The target was a bacterial nucleotidyltransferase domain-containing protein: MVDSNVREEIKKIVLQYAEQVNKEFKLKEIYLYGSYIKGNHTEDSDIDVAVVAENFTGDLVEDTFRLMKLRRKIDYRIEPHPFLVDDFHENNPEAKEVIKSGLKVV

The starting design was an 81-residue minibinder: NLEPLSAQLRQLQARLQALFPDQADGIRRFIDALRSTDASVDELRADLDAVNPELAEKLREYRPLIRRLARRYRRARRAAQ

Folding the sequences together gives this model.
Amino acid sequence: MVDSNVREEIKKIVLQYAEQVNKEFKLKEIYLYGSYIKGNHTEDSDIDVAVVAENFTGDLVEDTFRLMKLRRKIDYRIEPHPFLVDDFHENNPEAKEVIKSGLKVV
Amino acid sequence: NLEPLSAQLRQLQARLQALFPDQADGIRRFIDALRSTDASVDELRADLDAVNPELAEKLREYRPLIRRLARRYRRARRAAQ
Repeated sequence: MVDSNVREEIKKIVLQYAEQVNKEFKLKEIYLYGSYIKGNHTEDSDIDVAVVAENFTGDLVEDTFRLMKLRRKIDYRIEPHPFLVDDFHENNPEAKEVIKSGLKVV
Repeated sequence: NLEPLSAQLRQLQARLQALFPDQADGIRRFIDALRSTDASVDELRADLDAVNPELAEKLREYRPLIRRLARRYRRARRAAQ
């Protein structure tokens, strides 16, 4: 289990990121997952963030490029993973881990 | 099935080449190495840094996407064996 102070600091970072994402996309949900949720993070660990929004193009490369640009003023550890709303469900293997064990921040 | 993931690697290559057109051949070779080897992205970037440090630095910002696509492609390649 992560230290509650570390988790709160990471949640603040993710909330700042969500504000930037919502300026360009119709943000529905953001989840924190990966090492910071599992408790096996290091100082160099990525902050894995699933971003669920309506107006992604559906092209993983393009949508991730835009999301990576938005992290520049926030925290370079953010590793964003875009999901269209219609793709964010248990039948999508990539979304399943996030739904099952991720922390909904937004 | 490798084709959708190979297409994503081609899209990554094209996007990076549009950003850094003077590095087009270096980017192509880097993506080819991702596709053809099991070396980690960090190992490949270190090798690149030895011969083209400018490109290695430019690619650092895009490490999360590069790692995600390399992981997806390599997992699918191993499953297809």

The site centred on a target helix exposing Leu60, Val61, Thr64, Phe65 and Met68, a largely hydrophobic patch bordered by Glu62, Arg71 and Arg72. Nearby lay the target's Glu79–His81 strand and its loop residues Asp46 and Glu94. The binder met this surface with helix 1, helix 5 and the loop before helix 5.

All structures and effects on binding were computed rather than measured, with each verdict resting on how a predicted interface was rated. Each mutant was made from and compared with the reference, the best design so far.

## Mutant 1: position 15

Changing the binder's arginine 15 to lysine, in helix 1, was predicted to be harmless but no improvement. Lysine kept the salt bridge to target Glu62 and the packing against target Phe65, and also reached target Val61. Either long, positive side chain apparently served, and the starting design remained the reference.

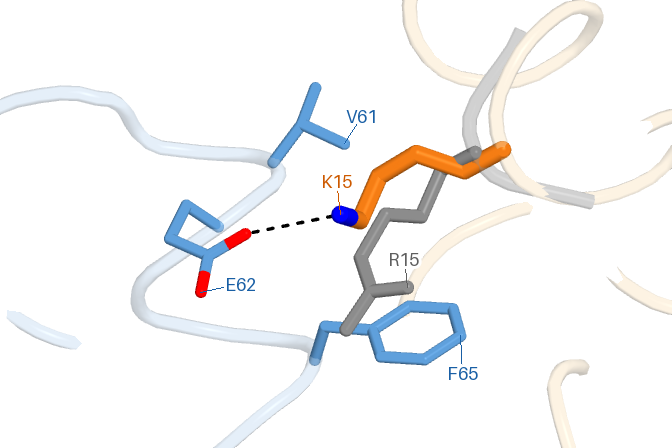
Arginine 15 to lysine, with the old side chain gray, the new one orange, and target Val61, Glu62 and Phe65 blue. In every panel, a dashed line is a polar contact in that particular model; the discussion ignores those that don't recur across predictions.

## Mutant 2: positions 12, 68 and 69

Together, the binder replacements leucine 12 to lysine, arginine 68 to lysine and leucine 69 to valine were predicted to be very harmful. No reliable binding mode emerged. Leu12 had covered target Phe65, Arg68 had hydrogen-bonded to the backbone of target Pro80, and Leu69 had grazed target Leu60 and Val61. A charge against the aromatic ring was a plausible cause, though not an isolated one.

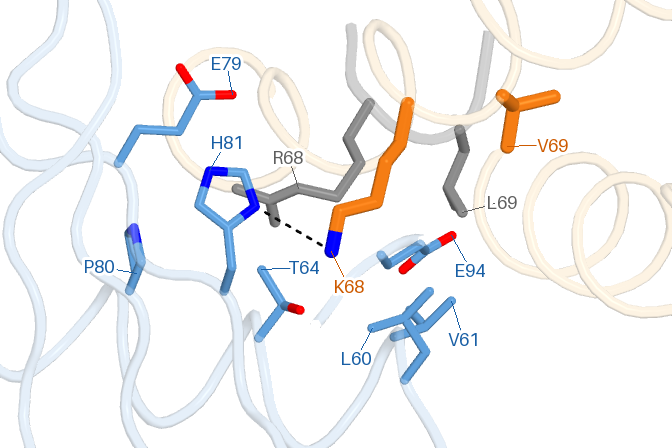
Arginine 68 to lysine and leucine 69 to valine, near target Leu60, Val61, Pro80 and His81.

## Mutant 3: position 69

Leucine 69 to serine, in the binder's helix 5, was predicted to be harmful. Faint contact with target Leu60 and Val61 shrank to Val61 alone, although binder Arg75 gained a salt bridge to target Glu94. A small polar side chain may have sheltered the edge of the hydrophobic patch less well.

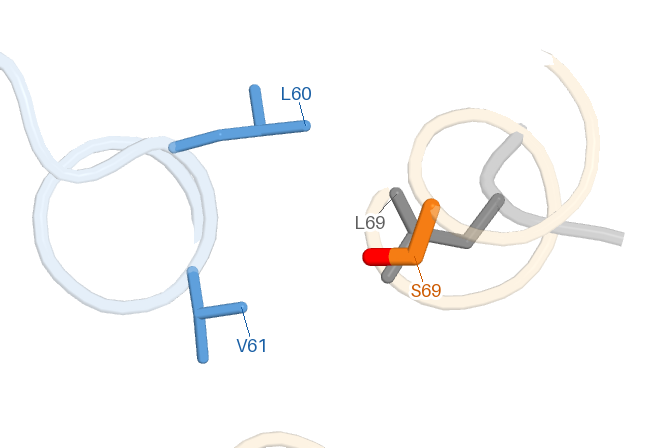
Leucine 69 to serine, beside target Leu60 and Val61.

## Mutant 4: position 65

A harmful effect was predicted for leucine 65 to histidine in the binder's helix 5. Leucine had nestled among target Val61, Thr64, Phe65 and Met68. Histidine hydrogen-bonded to the Val61 backbone but lost Met68, as did binder Tyr62, while binder Leu19 left target Phe65. The polar bond probably could not repay the lost packing.

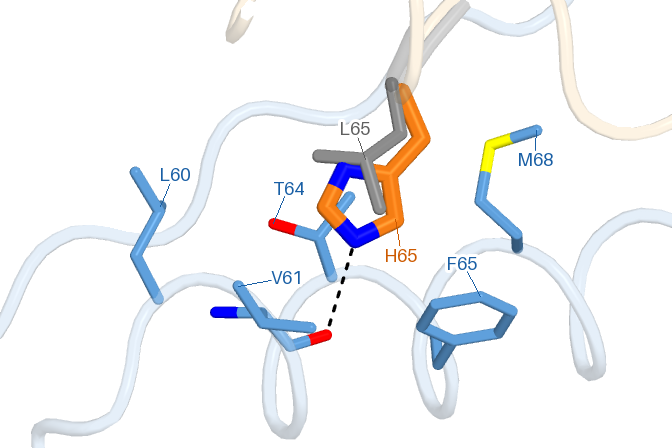
Leucine 65 to histidine, among target Leu60, Val61, Thr64, Phe65 and Met68.

## Mutant 5: position 16

In the binder's helix 1, leucine 16 to lysine was predicted to be very harmful. Leucine had only brushed target Phe65, yet the mutant could not be placed with confidence. So slight a contact hardly explained this; perhaps the charge disturbed the binder's own packing.

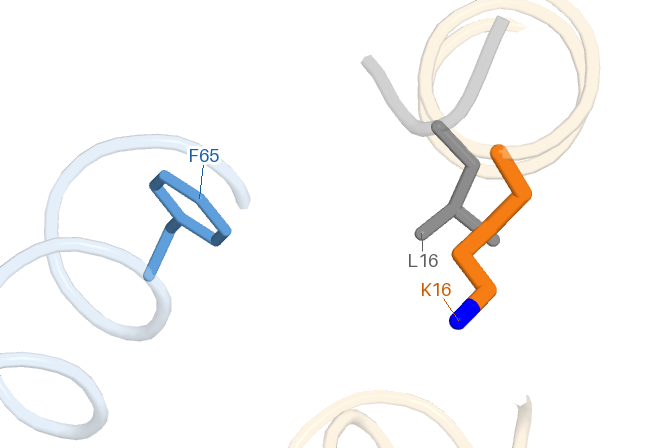
Leucine 16 to lysine, next to target Phe65.

## Mutant 6: positions 15, 16 and 68

Combining arginine 15 to tyrosine, leucine 16 to phenylalanine and arginine 68 to proline in the binder was predicted to be harmful. Tyr15 stayed on target Phe65 but could not form the salt bridge to target Glu62, and Phe16 found no lasting contact. Pro68 lost the hydrogen bond to target Pro80 and may have strained helix 5. Binder Leu19 and Leu65 also slipped off target Phe65, leaving several possible causes.

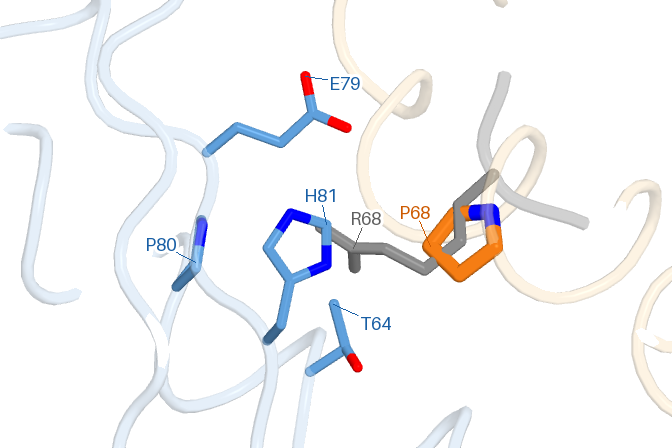
Arginine 68 to proline, with target Thr64, Glu79, Pro80 and His81.

## Mutant 7: position 11

The prediction for glutamine 11 to tyrosine, in the binder's helix 1, was that it would be harmful. Both side chains rested against target Val61, so the contacts did not explain the loss.

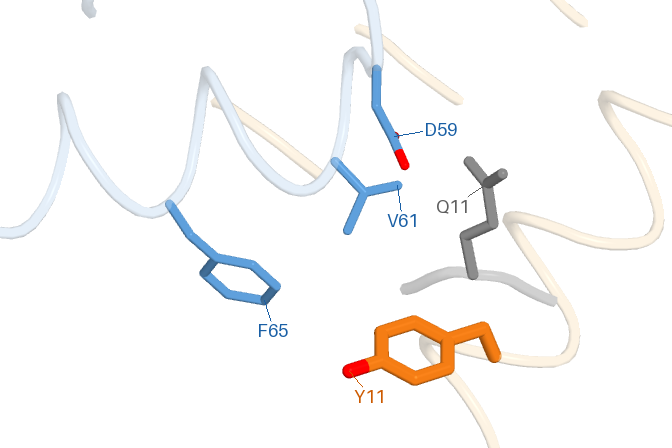
Glutamine 11 to tyrosine, near target Asp59, Val61 and Phe65.

## Mutant 8: positions 15, 16 and 72

The binder replacements arginine 15 to histidine, leucine 16 to methionine and arginine 72 to tyrosine were jointly predicted to be harmful. His15 still touched target Phe65, Met16 made no stable contact, and Tyr72 lay against target Leu60 and Glu94. Both arginine salt bridges, to target Glu62 and Glu94, disappeared, and a new one from binder Arg75 to Glu94 apparently did not compensate.

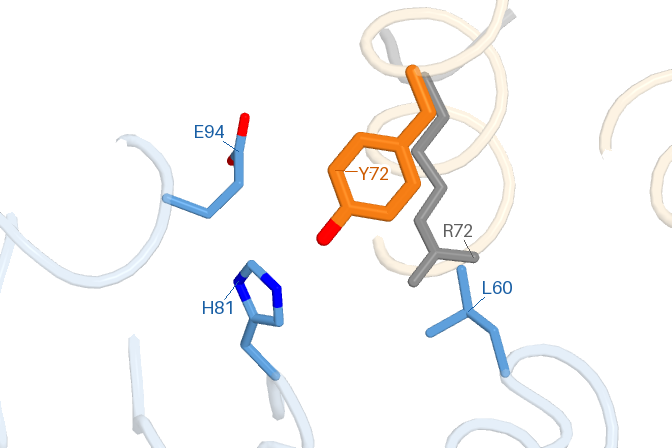
Arginine 72 to tyrosine near target Leu60, His81 and Glu94, with the old binder superposed on the new pose.

## Mutant 9: positions 3, 15 and 65

Changing the binder's glutamate 3 to alanine, arginine 15 to lysine and leucine 65 to phenylalanine was predicted to be very helpful, and all three were carried into a new reference. Position 3 had no stable target contact before or after, and Lys15 behaved as it had when it was neutral alone. Binder Phe65 kept all of leucine's partners and extended to target Leu60.

Fuller coverage of the hydrophobic patch was therefore the likeliest explanation, although phenylalanine was never tested alone. The gain came despite binder Pro64 leaving target Met68 and Arg71, and binder Arg67 losing its salt bridge to target Asp46.

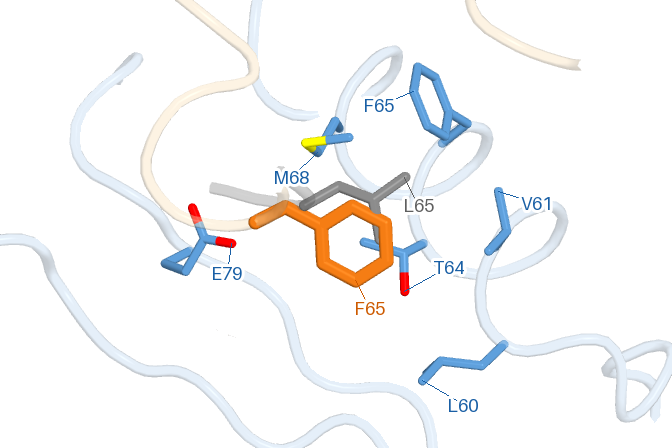
Leucine 65 to phenylalanine, among target Leu60, Val61, Thr64, Phe65 and Met68.

## Mutant 10: position 33

Alanine 33 to threonine, in the binder's helix 2, was predicted to be harmless, without a gain that would change the reference. Neither residue engaged the target consistently. Elsewhere, binder Gln11 gained a hydrogen bond to target Asp59 and binder Glu61 a salt bridge to target Arg71, to no evident benefit.

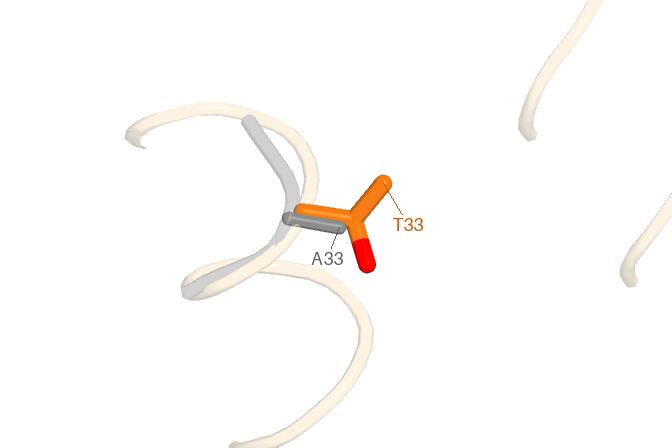
Alanine 33 to threonine, with no target residue near enough to show.

## Mutant 11: positions 7, 15 and 57

A very harmful effect was predicted for the binder combination of alanine 7 to glycine, lysine 15 to arginine and glutamate 57 to aspartate. Arg15 kept target Phe65 but lost target Val61 and Glu62, while binder Leu16 and Leu19 came away from that ring. Positions 7 and 57 lay off the interface, in helices 1 and 4. Since arginine had served earlier, the weaker helix-forming tendencies of glycine and aspartate may have contributed.

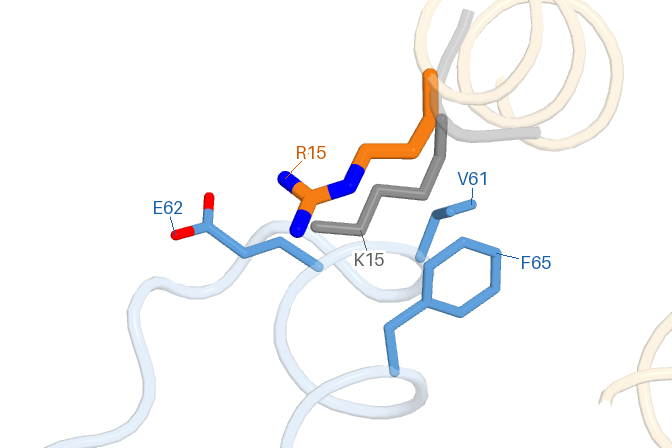
Lysine 15 to arginine, facing target Val61, Glu62 and Phe65.

## Mutant 12: position 62

In the binder's loop, tyrosine 62 to aspartate was predicted to be very harmful, leaving no dependable pose. Tyrosine had lain against target Phe65 and Met68 and hydrogen-bonded to target Arg72. A short carboxylate was presumably poor cover for that nonpolar surface.

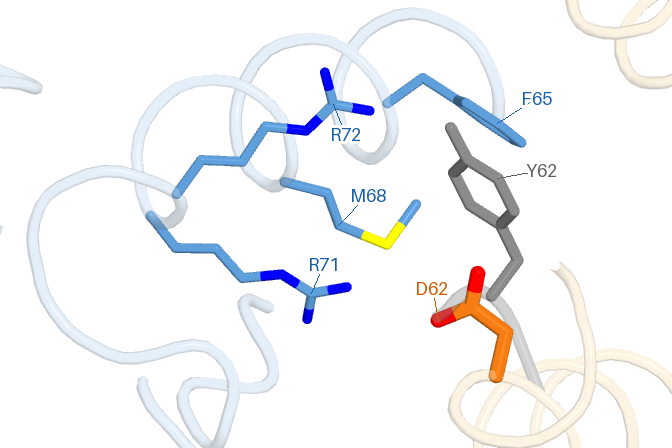
Tyrosine 62 to aspartate, overlaid on the earlier pose beside target Phe65, Met68, Arg71 and Arg72.

## Mutant 13: position 11

Made in the current reference, the binder replacement glutamine 11 to tyrosine was predicted to be very harmful. Glutamine had still leaned on target Val61, whereas the mutant had no trustworthy placement. Harm in both backgrounds suggested that a bulky ring fitted poorly here, though the contacts did not show why.

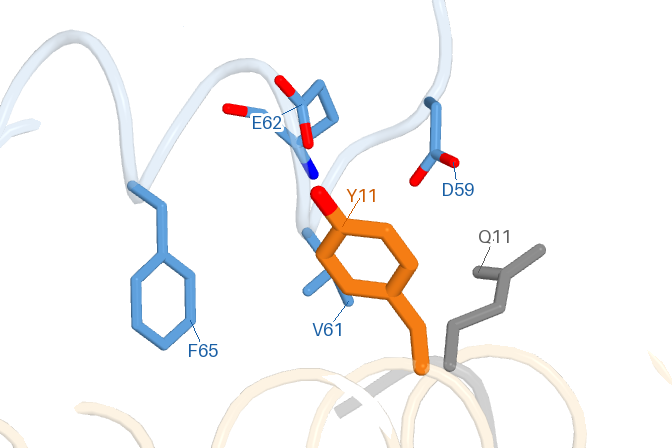
Glutamine 11 to tyrosine, overlaid on the earlier pose near target Asp59, Val61, Glu62 and Phe65.

## Mutant 14: position 62

Changing the binder's tyrosine 62 to leucine was predicted to be very harmful, and the complex could not be modelled confidently. Leucine was hydrophobic but lacked the ring that had covered target Phe65 and Met68, as well as the hydroxyl. Taken with the aspartate result, this suggested that tyrosine's shape, reach or hydrogen bonding mattered.

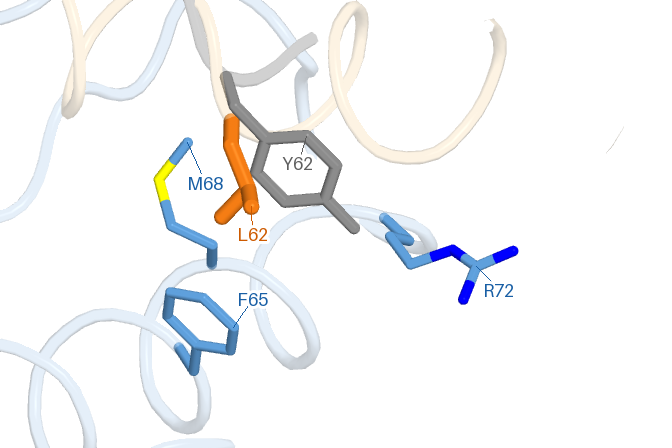
Tyrosine 62 to leucine, beside target Phe65, Met68 and Arg72.

## Mutant 15: positions 8, 65 and 72

A binder carrying glutamine 8 to lysine, phenylalanine 65 to tyrosine and arginine 72 to phenylalanine yielded no convincing pose, and the set was predicted to be very harmful. Gln8 had only skimmed target Leu60 and Val61. Tyr65 may have pushed a hydroxyl into the hydrophobic patch, and Phe72 could not keep the salt bridge to target Glu94, but these effects were inseparable.

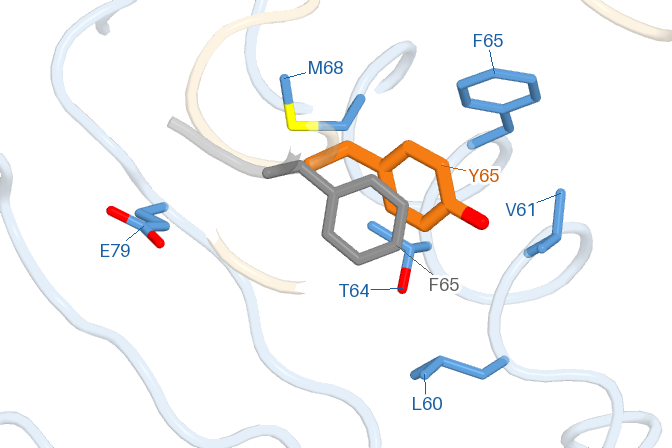
Phenylalanine 65 to tyrosine, among target Leu60, Val61, Thr64, Phe65 and Met68.

## Mutant 16: positions 61, 62 and 69

Taken together, glutamate 61 to glutamine, tyrosine 62 to valine and leucine 69 to valine in the binder were predicted to be very harmful. Gln61 lost the backbone hydrogen bond to target Arg71 and the salt bridge to target Arg72, and neither valine held a contact. The pose shifted, with binder Arg63 pairing with target Asp46 and Glu79 while helix 1 lost packing. The original loop may thus have helped orient the whole binder.

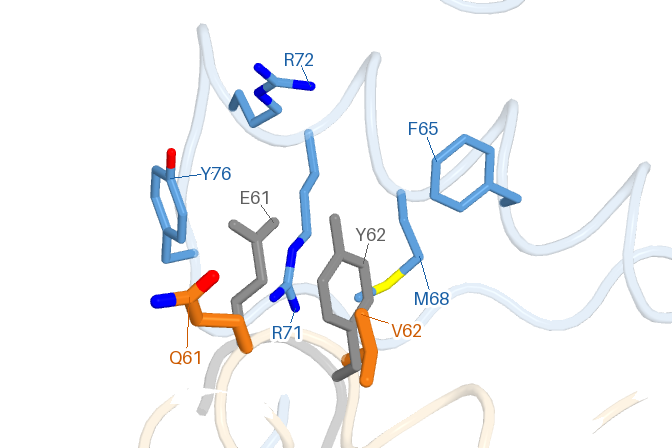
Glutamate 61 to glutamine and tyrosine 62 to valine, near target Phe65, Met68, Arg71 and Arg72.

## Mutant 17: position 64

Proline 64 to glycine, early in the binder's helix 5, was predicted to be helpful, and this mutant became the reference. Proline had pressed against target Asp46 and Glu79, which glycine scarcely touched. However, the backbone of binder Phe65 now hydrogen-bonded to target Glu79, and binder Arg67 regained its salt bridge to target Asp46. Removing the rigid ring probably let these polar groups meet.

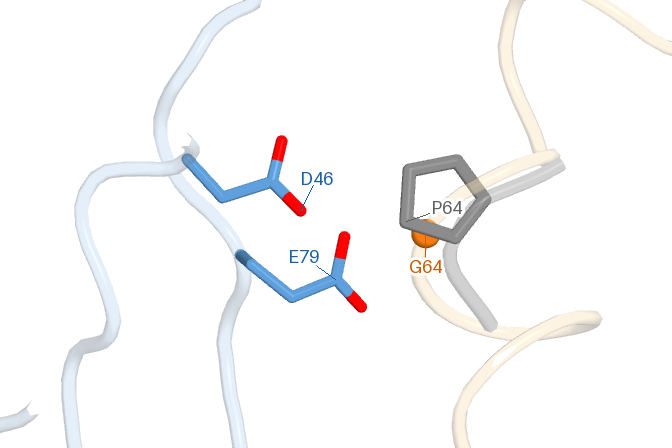
Proline 64 to glycine, beside target Asp46 and Glu79.

## Mutant 18: positions 12, 61 and 72

The binder replacements leucine 12 to tyrosine, glutamate 61 to isoleucine and arginine 72 to leucine were predicted to be very harmful as a group. Tyr12 touched target Val61 as well as Phe65, and Ile61 kept the backbone bond to target Arg71, but the salt bridges to target Arg72 and Glu94 were gone. Binder Leu16, Tyr62 and Phe65 also left target Phe65. Lost charge pairs and crowding by Tyr12 were both plausible causes.

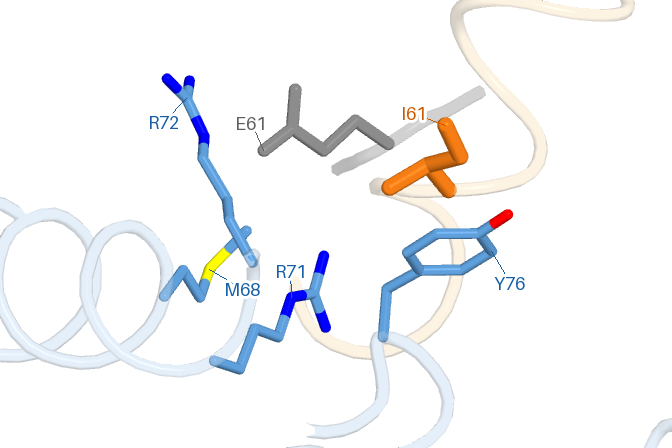
Glutamate 61 to isoleucine, near target Met68, Arg71, Arg72 and Tyr76.

## What the target wanted

The best design was mutant 17, predicted to bind far better than the start. It carried glutamate 3 to alanine, arginine 15 to lysine, proline 64 to glycine and leucine 65 to phenylalanine: NLAPLSAQLRQLQAKLQALFPDQADGIRRFIDALRSTDASVDELRADLDAVNPELAEKLREYRGFIRRLARRYRRARRAAQ

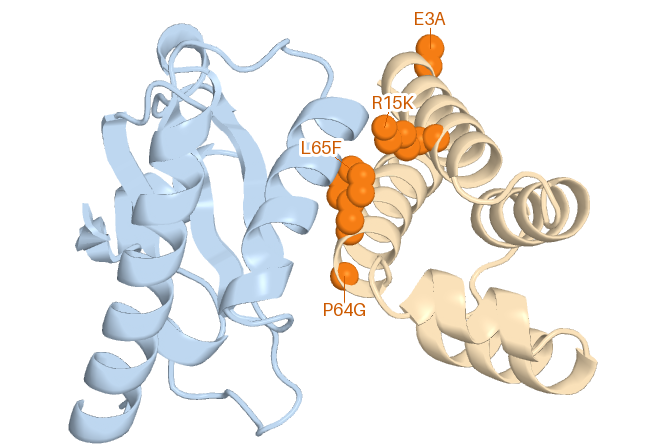
The final complex, with the target pale blue, the binder pale orange and the side chains differing from the start as orange spheres.

The predictions favored a binder that covered the target's hydrophobic helix, with phenylalanine at binder position 65, tyrosine at 62 and leucines at 12, 16 and 19 gathered around target Phe65. At the edges they preferred binder Gln11 and Leu69, and glycine over proline at 64.

Around that core, the favored designs kept complementary charges: binder Lys15 or Arg15 for target Glu62, binder Glu61 for target Arg72, and binder Arg67, Arg68 and Arg72 for target Asp46, Glu79 and Glu94 respectively. None of these charges was removed alone, so their individual worth remained uncertain.

The predictions disfavored polar or charged replacements at binder positions 16, 65 and 69, tyrosine at 11, and aspartate or leucine at 62. Even residues with only faint target contacts could be costly to change.